Designing a minibinder against Xanthomonas spore-associated protein A

The site on spore-associated protein A from Xanthomonas is built mostly from beta strands that expose hydrophobic and charged side chains close together. A binder has to cover the greasy parts while accommodating the polar groups around them, here with just 64 residues. All structures and binding changes described are computed predictions, and none is a measurement.

Target sequence: MLFGLFGLAHAGAARADGCGGNLIDQKPVSIAGERVGELQLYYNSGNGKNCAVFAHLGSTRGKPLVTSVEVYVCKPNRTNCGVWQWDPWWDRDDGTYAYQAGPVRIDGRDKCVQAMGYLDYKGQTGVAVSGVHCR

Starting binder: QEENKFKIKMNFGGLEFVIEAKSKEELEKILEALENFDDDDDDEDFVEFIAALKFMIRRILRRR

Predicted structure:
Amino acid sequence: MLFGLFGLAHAGAARADGCGGNLIDQKPVSIAGERVGELQLYYNSGNGKNCAVFAHLGSTRGKPLVTSVEVYVCKPNRTNCGVWQWDPWWDRDDGTYAYQAGPVRIDGRDKCVQAMGYLDYKGQTGVAVSGVHCR
Amino acid sequence: QEENKFKIKMNFGGLEFVIEAKSKEELEKILEALENFDDDDDDEDFVEFIAALKFMIRRILRRR
Repeated sequence: MLFGLFGLAHAGAARADGCGGNLIDQKPVSIAGERVGELQLYYNSGNGKNCAVFAHLGSTRGKPLVTSVEVYVCKPNRTNCGVWQWDPWWDRDDGTYAYQAGPVRIDGRDKCVQAMGYLDYKGQTGVAVSGVHCR
Repeated sequence: QEENKFKIKMNFGGLEFVIEAKSKEELEKILEALENFDDDDDDEDFVEFIAALKFMIRRILRRR
């Protein structure tokens, strides 16, 4: 407990930049039968923003791994978002992270949004994609 | 007659998928075809798989 005082406080402060609002989607990633990561998507009705993170789980926690999360607005009038090509509005966080990529945020009012994320682990890329969430 | 120069190895839904392409141009054509895919009657899992595939192709194309 006391051993990790400064490290714990520092890690806690960095993680305090997590998403606000309510969790509306949660997509795990498994590699070699282990749940090693999770895409999380939130919506905050107070400010109308969607927020996403991709969190490490299990054996990947504390391991610096290539990790990414994106959130973006879908094309209008689509039943699925897909990787959107005509609207430049999106937010992305890519890096080598030990605990998570993100948070990333986008205005979700009157829009459909989708989040995606991945990590590289054991020679594979574990990918998660949220459902499409419309307001 | 080149060997596959681009290889997408992804894990989605706990399963491993490998897609190979000979060139960046071939990946761009695949991405365009996926963008035009009609998914009105497809189940949610298949639609999400297609989205994940597009996502991985975009990642490769951005890396040059």

In the starting model, the binder's first strand pairs with the target's backbone at Thr125 and Val127. Its second helix lies across the target's Met116, Tyr118 and Val127, and forms salt bridges with Lys27, Glu70 and Asp120. Substitutions always refer to the binder, and each mutant is made from, and compared with, the best design so far.

The first mutant changes glutamate 35 to aspartate, aspartate 40 to glutamine and alanine 51 to leucine, and is predicted to spare affinity. Leu51, in the second helix, rests against the target's Met116 and Val129, which alanine only grazed. Asp35 in the first helix loses a faint contact with the target's Val83, while Gln40 in the loop gains one with Thr79. The added packing brings no net benefit in this combination, and the starting design stays.

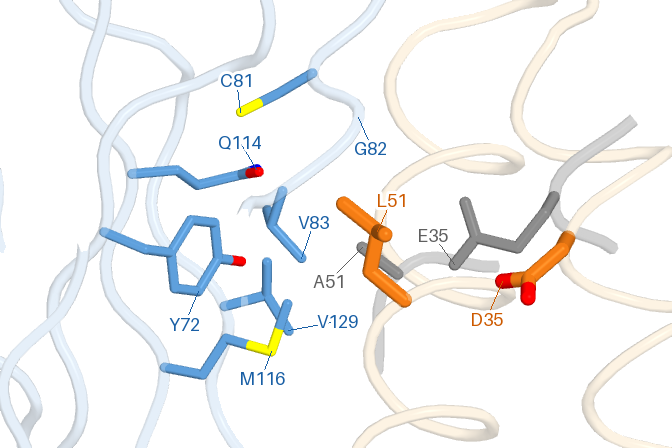
Alanine 51 to leucine and glutamate 35 to aspartate near the target's Val83, Met116 and Val129, with old side chains gray, new ones orange and target residues blue. In every panel, a dashed line is a polar contact in that particular model; the text counts only contacts that most of the models share.

Changing phenylalanine 12 to tryptophan has preserved binding as its predicted consequence. On the first strand, phenylalanine sits against the target's Val127 and Val129, whereas tryptophan only brushes Val127. The binder's Lys9 picks up a contact with the target's Gln124. The larger ring seems tolerated, but it is not kept.

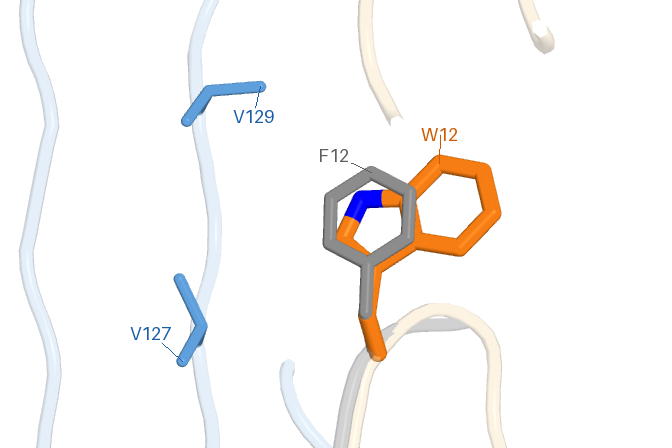
Phenylalanine 12 to tryptophan, with the target's Val127 and Val129.

With arginine 59 changed to histidine, the modelled complex binds about as tightly as the starting design. This second-helix arginine forms a salt bridge with the target's Asp120 and hydrogen bonds to Tyr118 and Thr125. Histidine retains only the packing and hydrogen bond with Tyr118, which suggests that the salt bridge is dispensable here. Arginine stays.

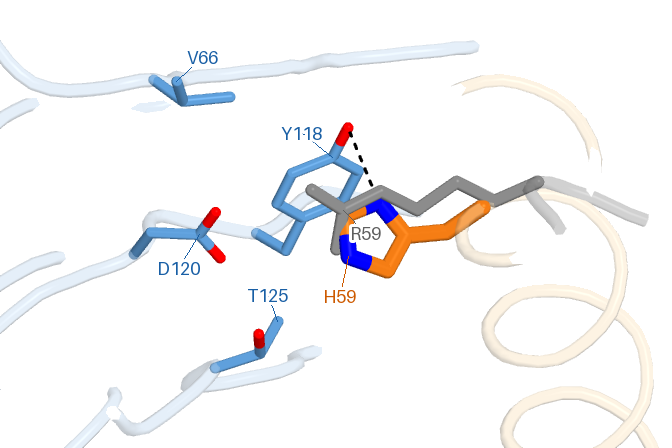
Arginine 59 to histidine, with the target's Tyr118, Asp120 and Thr125.

Under the combination of asparagine 11 to tyrosine, valine 47 to asparagine and phenylalanine 55 to leucine, the predicted interaction is strongly disfavoured. Originally, Asn11 hydrogen bonds to the target's Gln124 from within the paired strand, Val47 touches Asn80, and Phe55 spreads over Glu70, Met116, Gly117, Tyr118 and Val127. The mutant cannot be placed reliably on the target, and no single substitution can be blamed. All three are dropped.

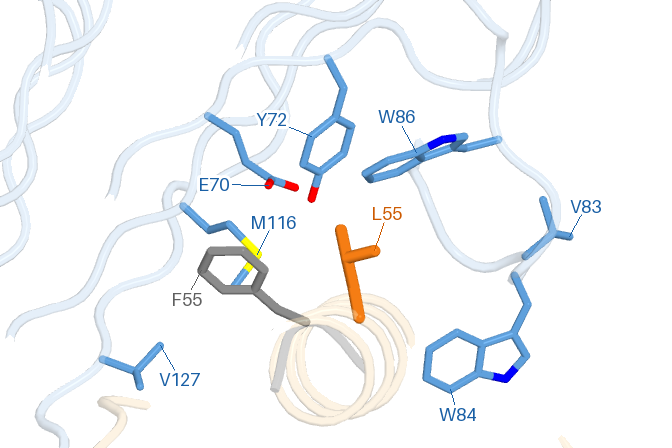
Phenylalanine 55 to leucine, with the target's Glu70, Met116 and Val127.

The binder with phenylalanine 12 changed to asparagine should bind less avidly than the starting design, and it is set aside. Its position on the target is uncertain, so new contacts cannot be read. A small polar amide is probably a poor replacement for a ring lying against the target's two valines.

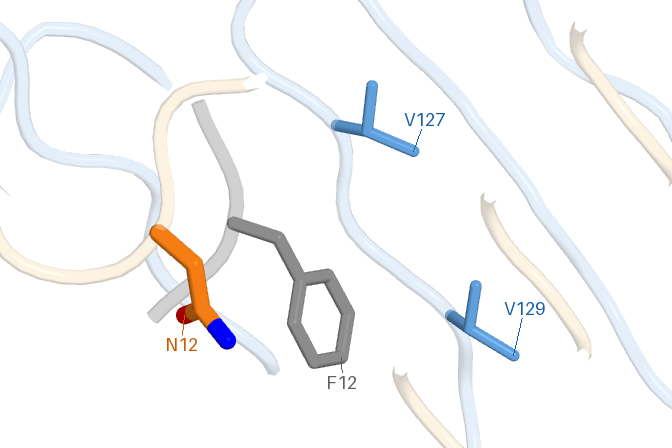
Phenylalanine 12 to asparagine, laid onto the earlier design's pose beside the target's Val127 and Val129.

The phenylalanine 12 to tyrosine substitution boosts predicted affinity, and this mutant becomes the best design so far. The contacts do not explain the gain. Tyrosine touches the target's Val127 and Val129 more lightly than phenylalanine did, and the added contact between the binder's Lys9 and the target's Gln124 also appeared with tryptophan, without benefit.

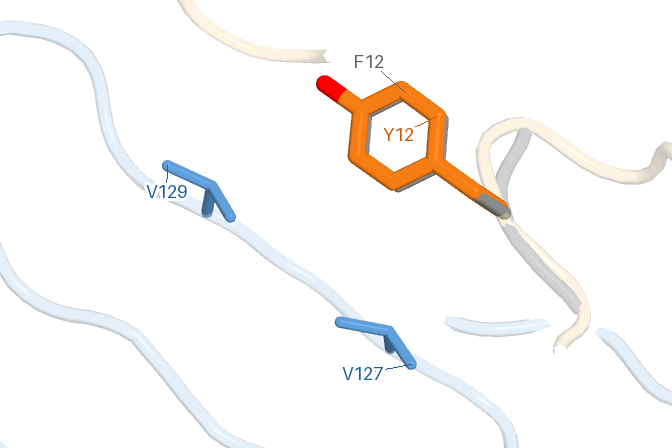
Phenylalanine 12 to tyrosine, with the target's Val127 and Val129.

Replacing glutamate 48 with glutamine leaves predicted binding essentially preserved. This second-helix residue gives up its salt bridge with the target's Lys27 and settles against Val129. Either the ion pair is worth little, as is common on solvent-exposed surfaces, or the new packing offsets its loss. Glutamate is retained.

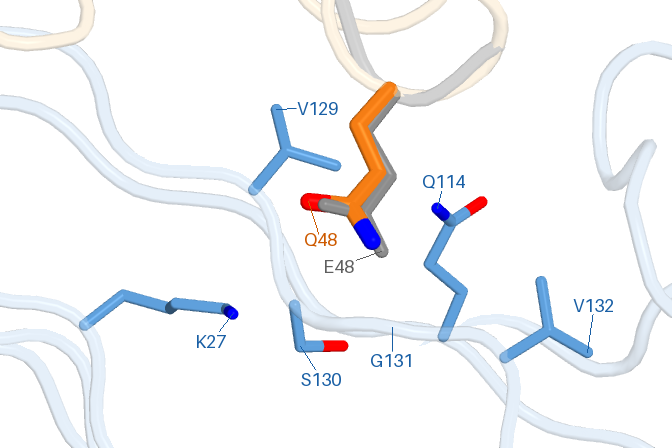
Glutamate 48 to glutamine, with the target's Lys27 and Val129.

When aspartate 39 becomes leucine, the complex is expected to bind less tightly than the best design so far. This loop aspartate only skims the target's Thr79, and leucine makes no lasting contact. However, the whole binder shifts: its Lys9 loses both the backbone hydrogen bond to the target's Thr125 and the contact with Gln124, and its Asn11 leaves Ile31. The aspartate may help set the binder's shape, and it stays.

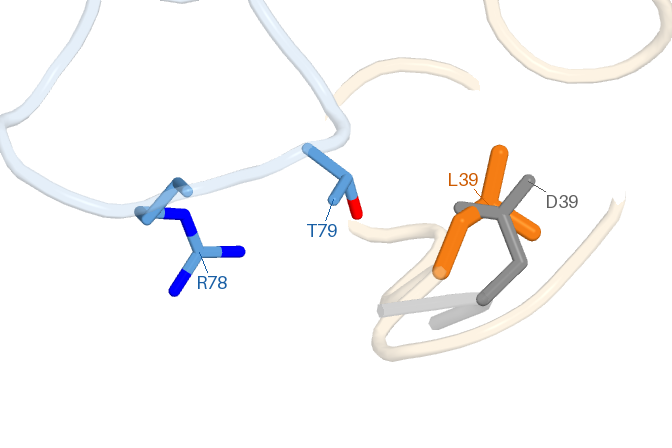
Aspartate 39 to leucine, with the target's Arg78 and Thr79.

With isoleucine 8 to asparagine, tyrosine 12 back to phenylalanine and phenylalanine 55 to leucine, the predicted interaction is favoured, making this the best design so far. On the first strand, Asn8 hydrogen bonds to the target's Thr125 where isoleucine had no stable contact, and Phe12 again rests on Val127 and Val129. Leu55 covers a smaller area than phenylalanine, centred on Met116 and Tyr118.

Elsewhere, the binder's Glu16 gains a hydrogen bond to the target's Gln124, and its Glu48 and Ala51 meet Val129, while the Asn11 contact with Ile31 and the Arg59 hydrogen bond to Tyr118 disappear. This mutant alone cannot apportion the credit, but it shows that Leu55 is compatible with a good predicted interface.

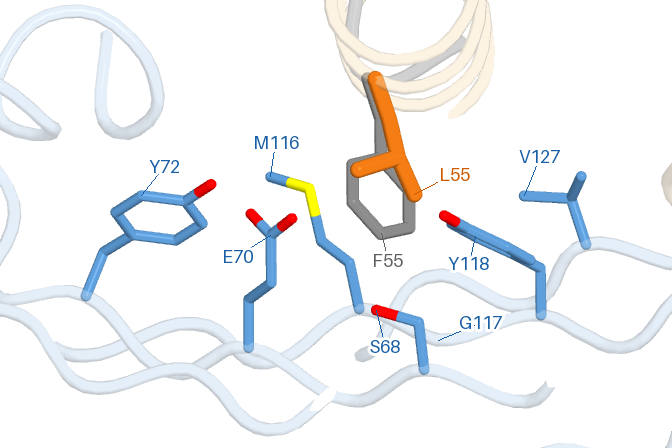
Phenylalanine 55 to leucine, with the target's Glu70, Met116, Tyr118 and Val127.

The binder with valine 47 changed to glycine, glutamate 48 to methionine and alanine 52 to isoleucine should bind far less avidly than the best design so far. Before the change, Glu48 lies against the target's Val129, Val47 grazes Thr79, and Ala52 grazes Val127 and Val129. Afterwards, no dependable pose emerges. Glycine could loosen the second helix and isoleucine could crowd the valines, but the effects are not separated. None is kept.

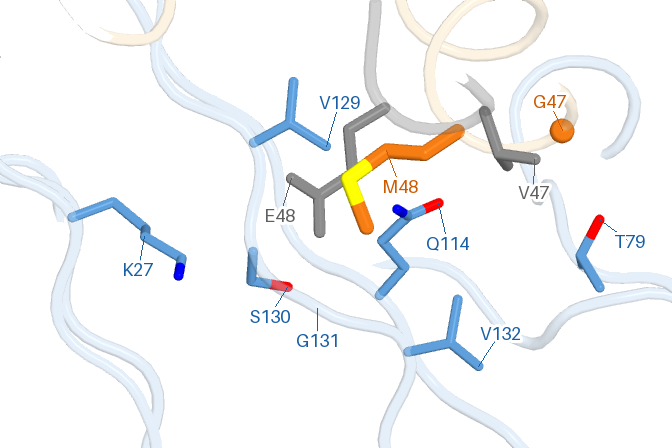
Glutamate 48 to methionine and valine 47 to glycine, with the target's Lys27, Thr79 and Val129.

Changing phenylalanine 12 to alanine severely compromises predicted affinity and is rejected. The methyl group scarcely reaches the target's Val127 and misses Val129. The binder also loses the packing of Met10 on Val127 and the hydrogen bonds from Asn11 to Gln124 and Arg58 to Tyr72. Since tyrosine and tryptophan do well with only light contact, a ring here may support the surrounding interface as well as covering the valines.

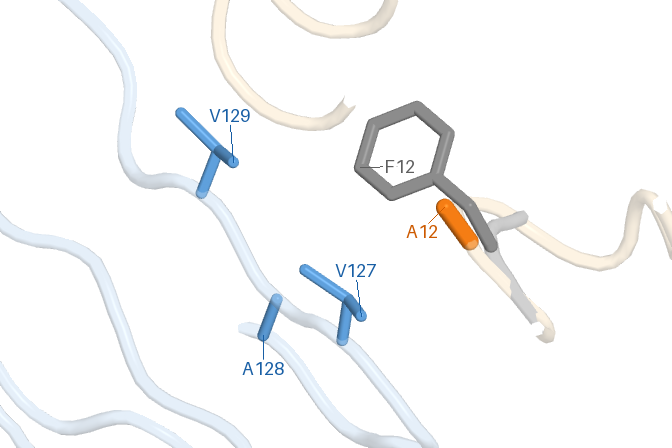
Phenylalanine 12 to alanine, with the target's Val127 and Val129.

Reverting leucine 55 to phenylalanine weakens predicted binding, so leucine stays. The ring reaches beyond the target's Met116 and Tyr118 to Glu70, Gly117 and Val127, and the binder's Arg58 and Arg59 gain interactions with Tyr72 and Tyr118, respectively. Yet its Met10 comes off Val127, Ala51 comes off Val129, and Arg62 loses a hydrogen bond to Tyr118. This single substitution isolates leucine's advantage in this design, plausibly because a smaller side chain lets its neighbours seat better.

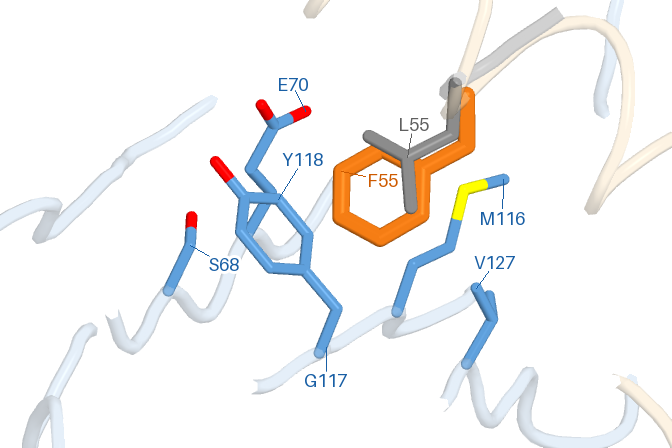
Leucine 55 to phenylalanine, with the target's Glu70, Met116, Gly117, Tyr118 and Val127.

With methionine 56 changed to tyrosine, the modelled complex binds less tightly than the best design so far. From the second helix, methionine spans the target's Tyr118, Thr125 and Val127. Tyrosine keeps only Thr125, and the binder's Arg58 loses its hydrogen bond to Tyr72. A broad, rigid ring probably fits this spot poorly, and it is not adopted.

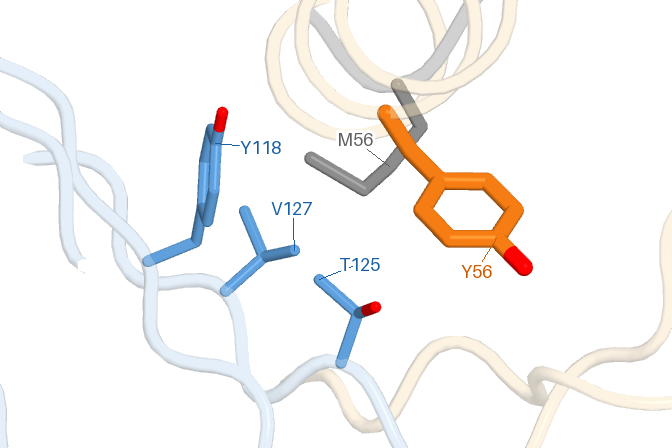
Methionine 56 to tyrosine, with the target's Tyr118, Thr125 and Val127.

Under the alanine 51 to serine substitution, the predicted interaction is largely unaffected. Serine remains against the target's Val129 and adds a hydrogen bond to Gln114. The binder's Arg62 gains a salt bridge with Asp94, while its Asn11 loses a hydrogen bond to the backbone of Ser30. A new hydrogen bond may do little more than replace one to water. Alanine stays.

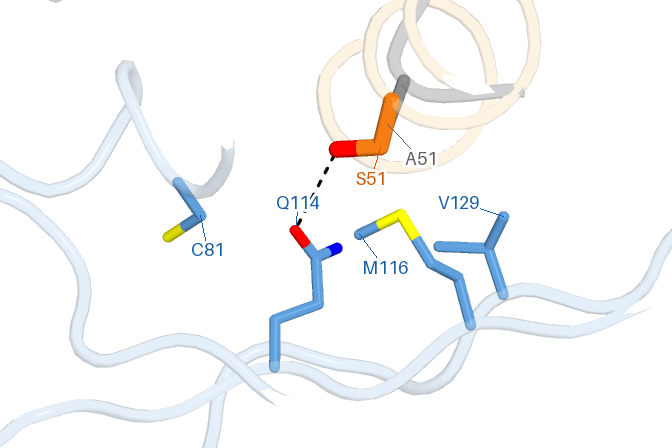
Alanine 51 to serine, with the target's Gln114, Met116 and Val129.

The binder with phenylalanine 12 changed to leucine, glutamate 44 to aspartate and alanine 51 to glycine should bind less avidly than the best design so far. Leu12 holds the target's Val127 but loses Val129, Gly51 only skims Met116 and Val129, and Asp44 in the second helix loses a faint contact with Gly131. Thinner coverage of Val129 is a plausible cause, though the substitutions cannot be judged individually. All are discarded.

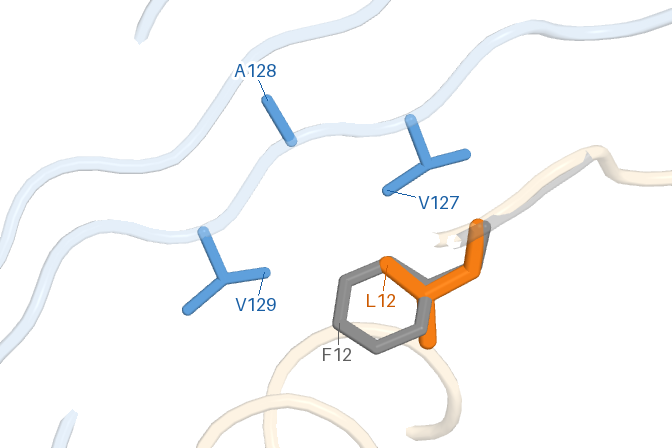
Phenylalanine 12 to leucine, with the target's Val127 and Val129.

The methionine 56 to isoleucine substitution boosts predicted affinity and is carried into the best design so far. Isoleucine touches the same target residues, Tyr118, Thr125 and Val127, so the partners alone do not explain the gain. A compact, less flexible side chain may fill this space at a lower entropic cost. The binder's Arg62 also forms a salt bridge with the target's Asp94, although that accompanied Ser51 without any gain.

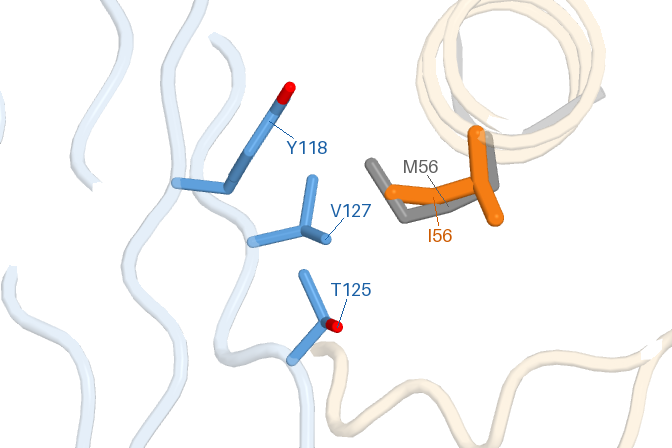
Methionine 56 to isoleucine, with the target's Tyr118, Thr125 and Val127.

Changing arginine 59 to leucine greatly weakens predicted binding, and arginine is retained. Leucine lies against the target's Met116 and Tyr118 but cannot keep the salt bridge with Asp120 or the hydrogen bond to Thr125. The binder's Arg63 takes over Asp120, yet its Leu55 leaves Glu70 and Gly117, and its Ile56 leaves Val127. Histidine was tolerated in the starting design, so the need may be for a hydrogen-bonding side chain more than for charge itself.

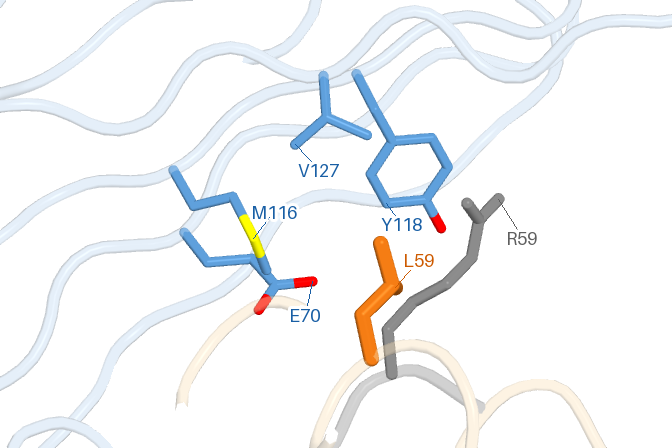
Arginine 59 to leucine, with the old binder laid onto the new pose beside the target's Met116 and Tyr118.

The best design overall differs from the start by isoleucine 8 to asparagine, phenylalanine 55 to leucine and methionine 56 to isoleucine. It is predicted to bind far better than the start, and its interface is modelled with confidence.

Final binder: QEENKFKNKMNFGGLEFVIEAKSKEELEKILEALENFDDDDDDEDFVEFIAALKLIIRRILRRR

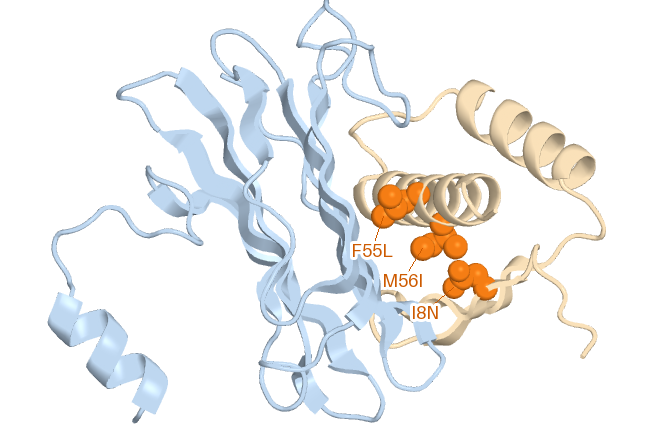
The whole final complex, with the target pale blue, the binder pale orange and the side chains that differ from the start as orange spheres.

The predictions favour a binder that pairs its strand, through Lys9 and Asn11, with the target's backbone at Thr125 and Val127. Binder position 12 wants an aromatic ring beside the target's Val127 and Val129. Positions 55 and 56 do best with medium-sized aliphatic side chains, leucine and isoleucine, over the target's Met116, Tyr118 and Val127. Position 59 favours a polar side chain near the target's Tyr118, Thr125 and Asp120. The binder's Asn8 adds a hydrogen bond to Thr125, and its Arg58 and Arg62 pair with Glu70 and Asp94, though none is tested alone.

There is some freedom at binder positions 48 and 51, which accept glutamine and serine, respectively. The predictions argue against small residues at 12, phenylalanine at 55, tyrosine at 56, and leucine at 59 or in place of the loop's Asp39. Both mutants that replace the binder's Val47 fare very poorly, but each carries other substitutions, so that position calls only for caution.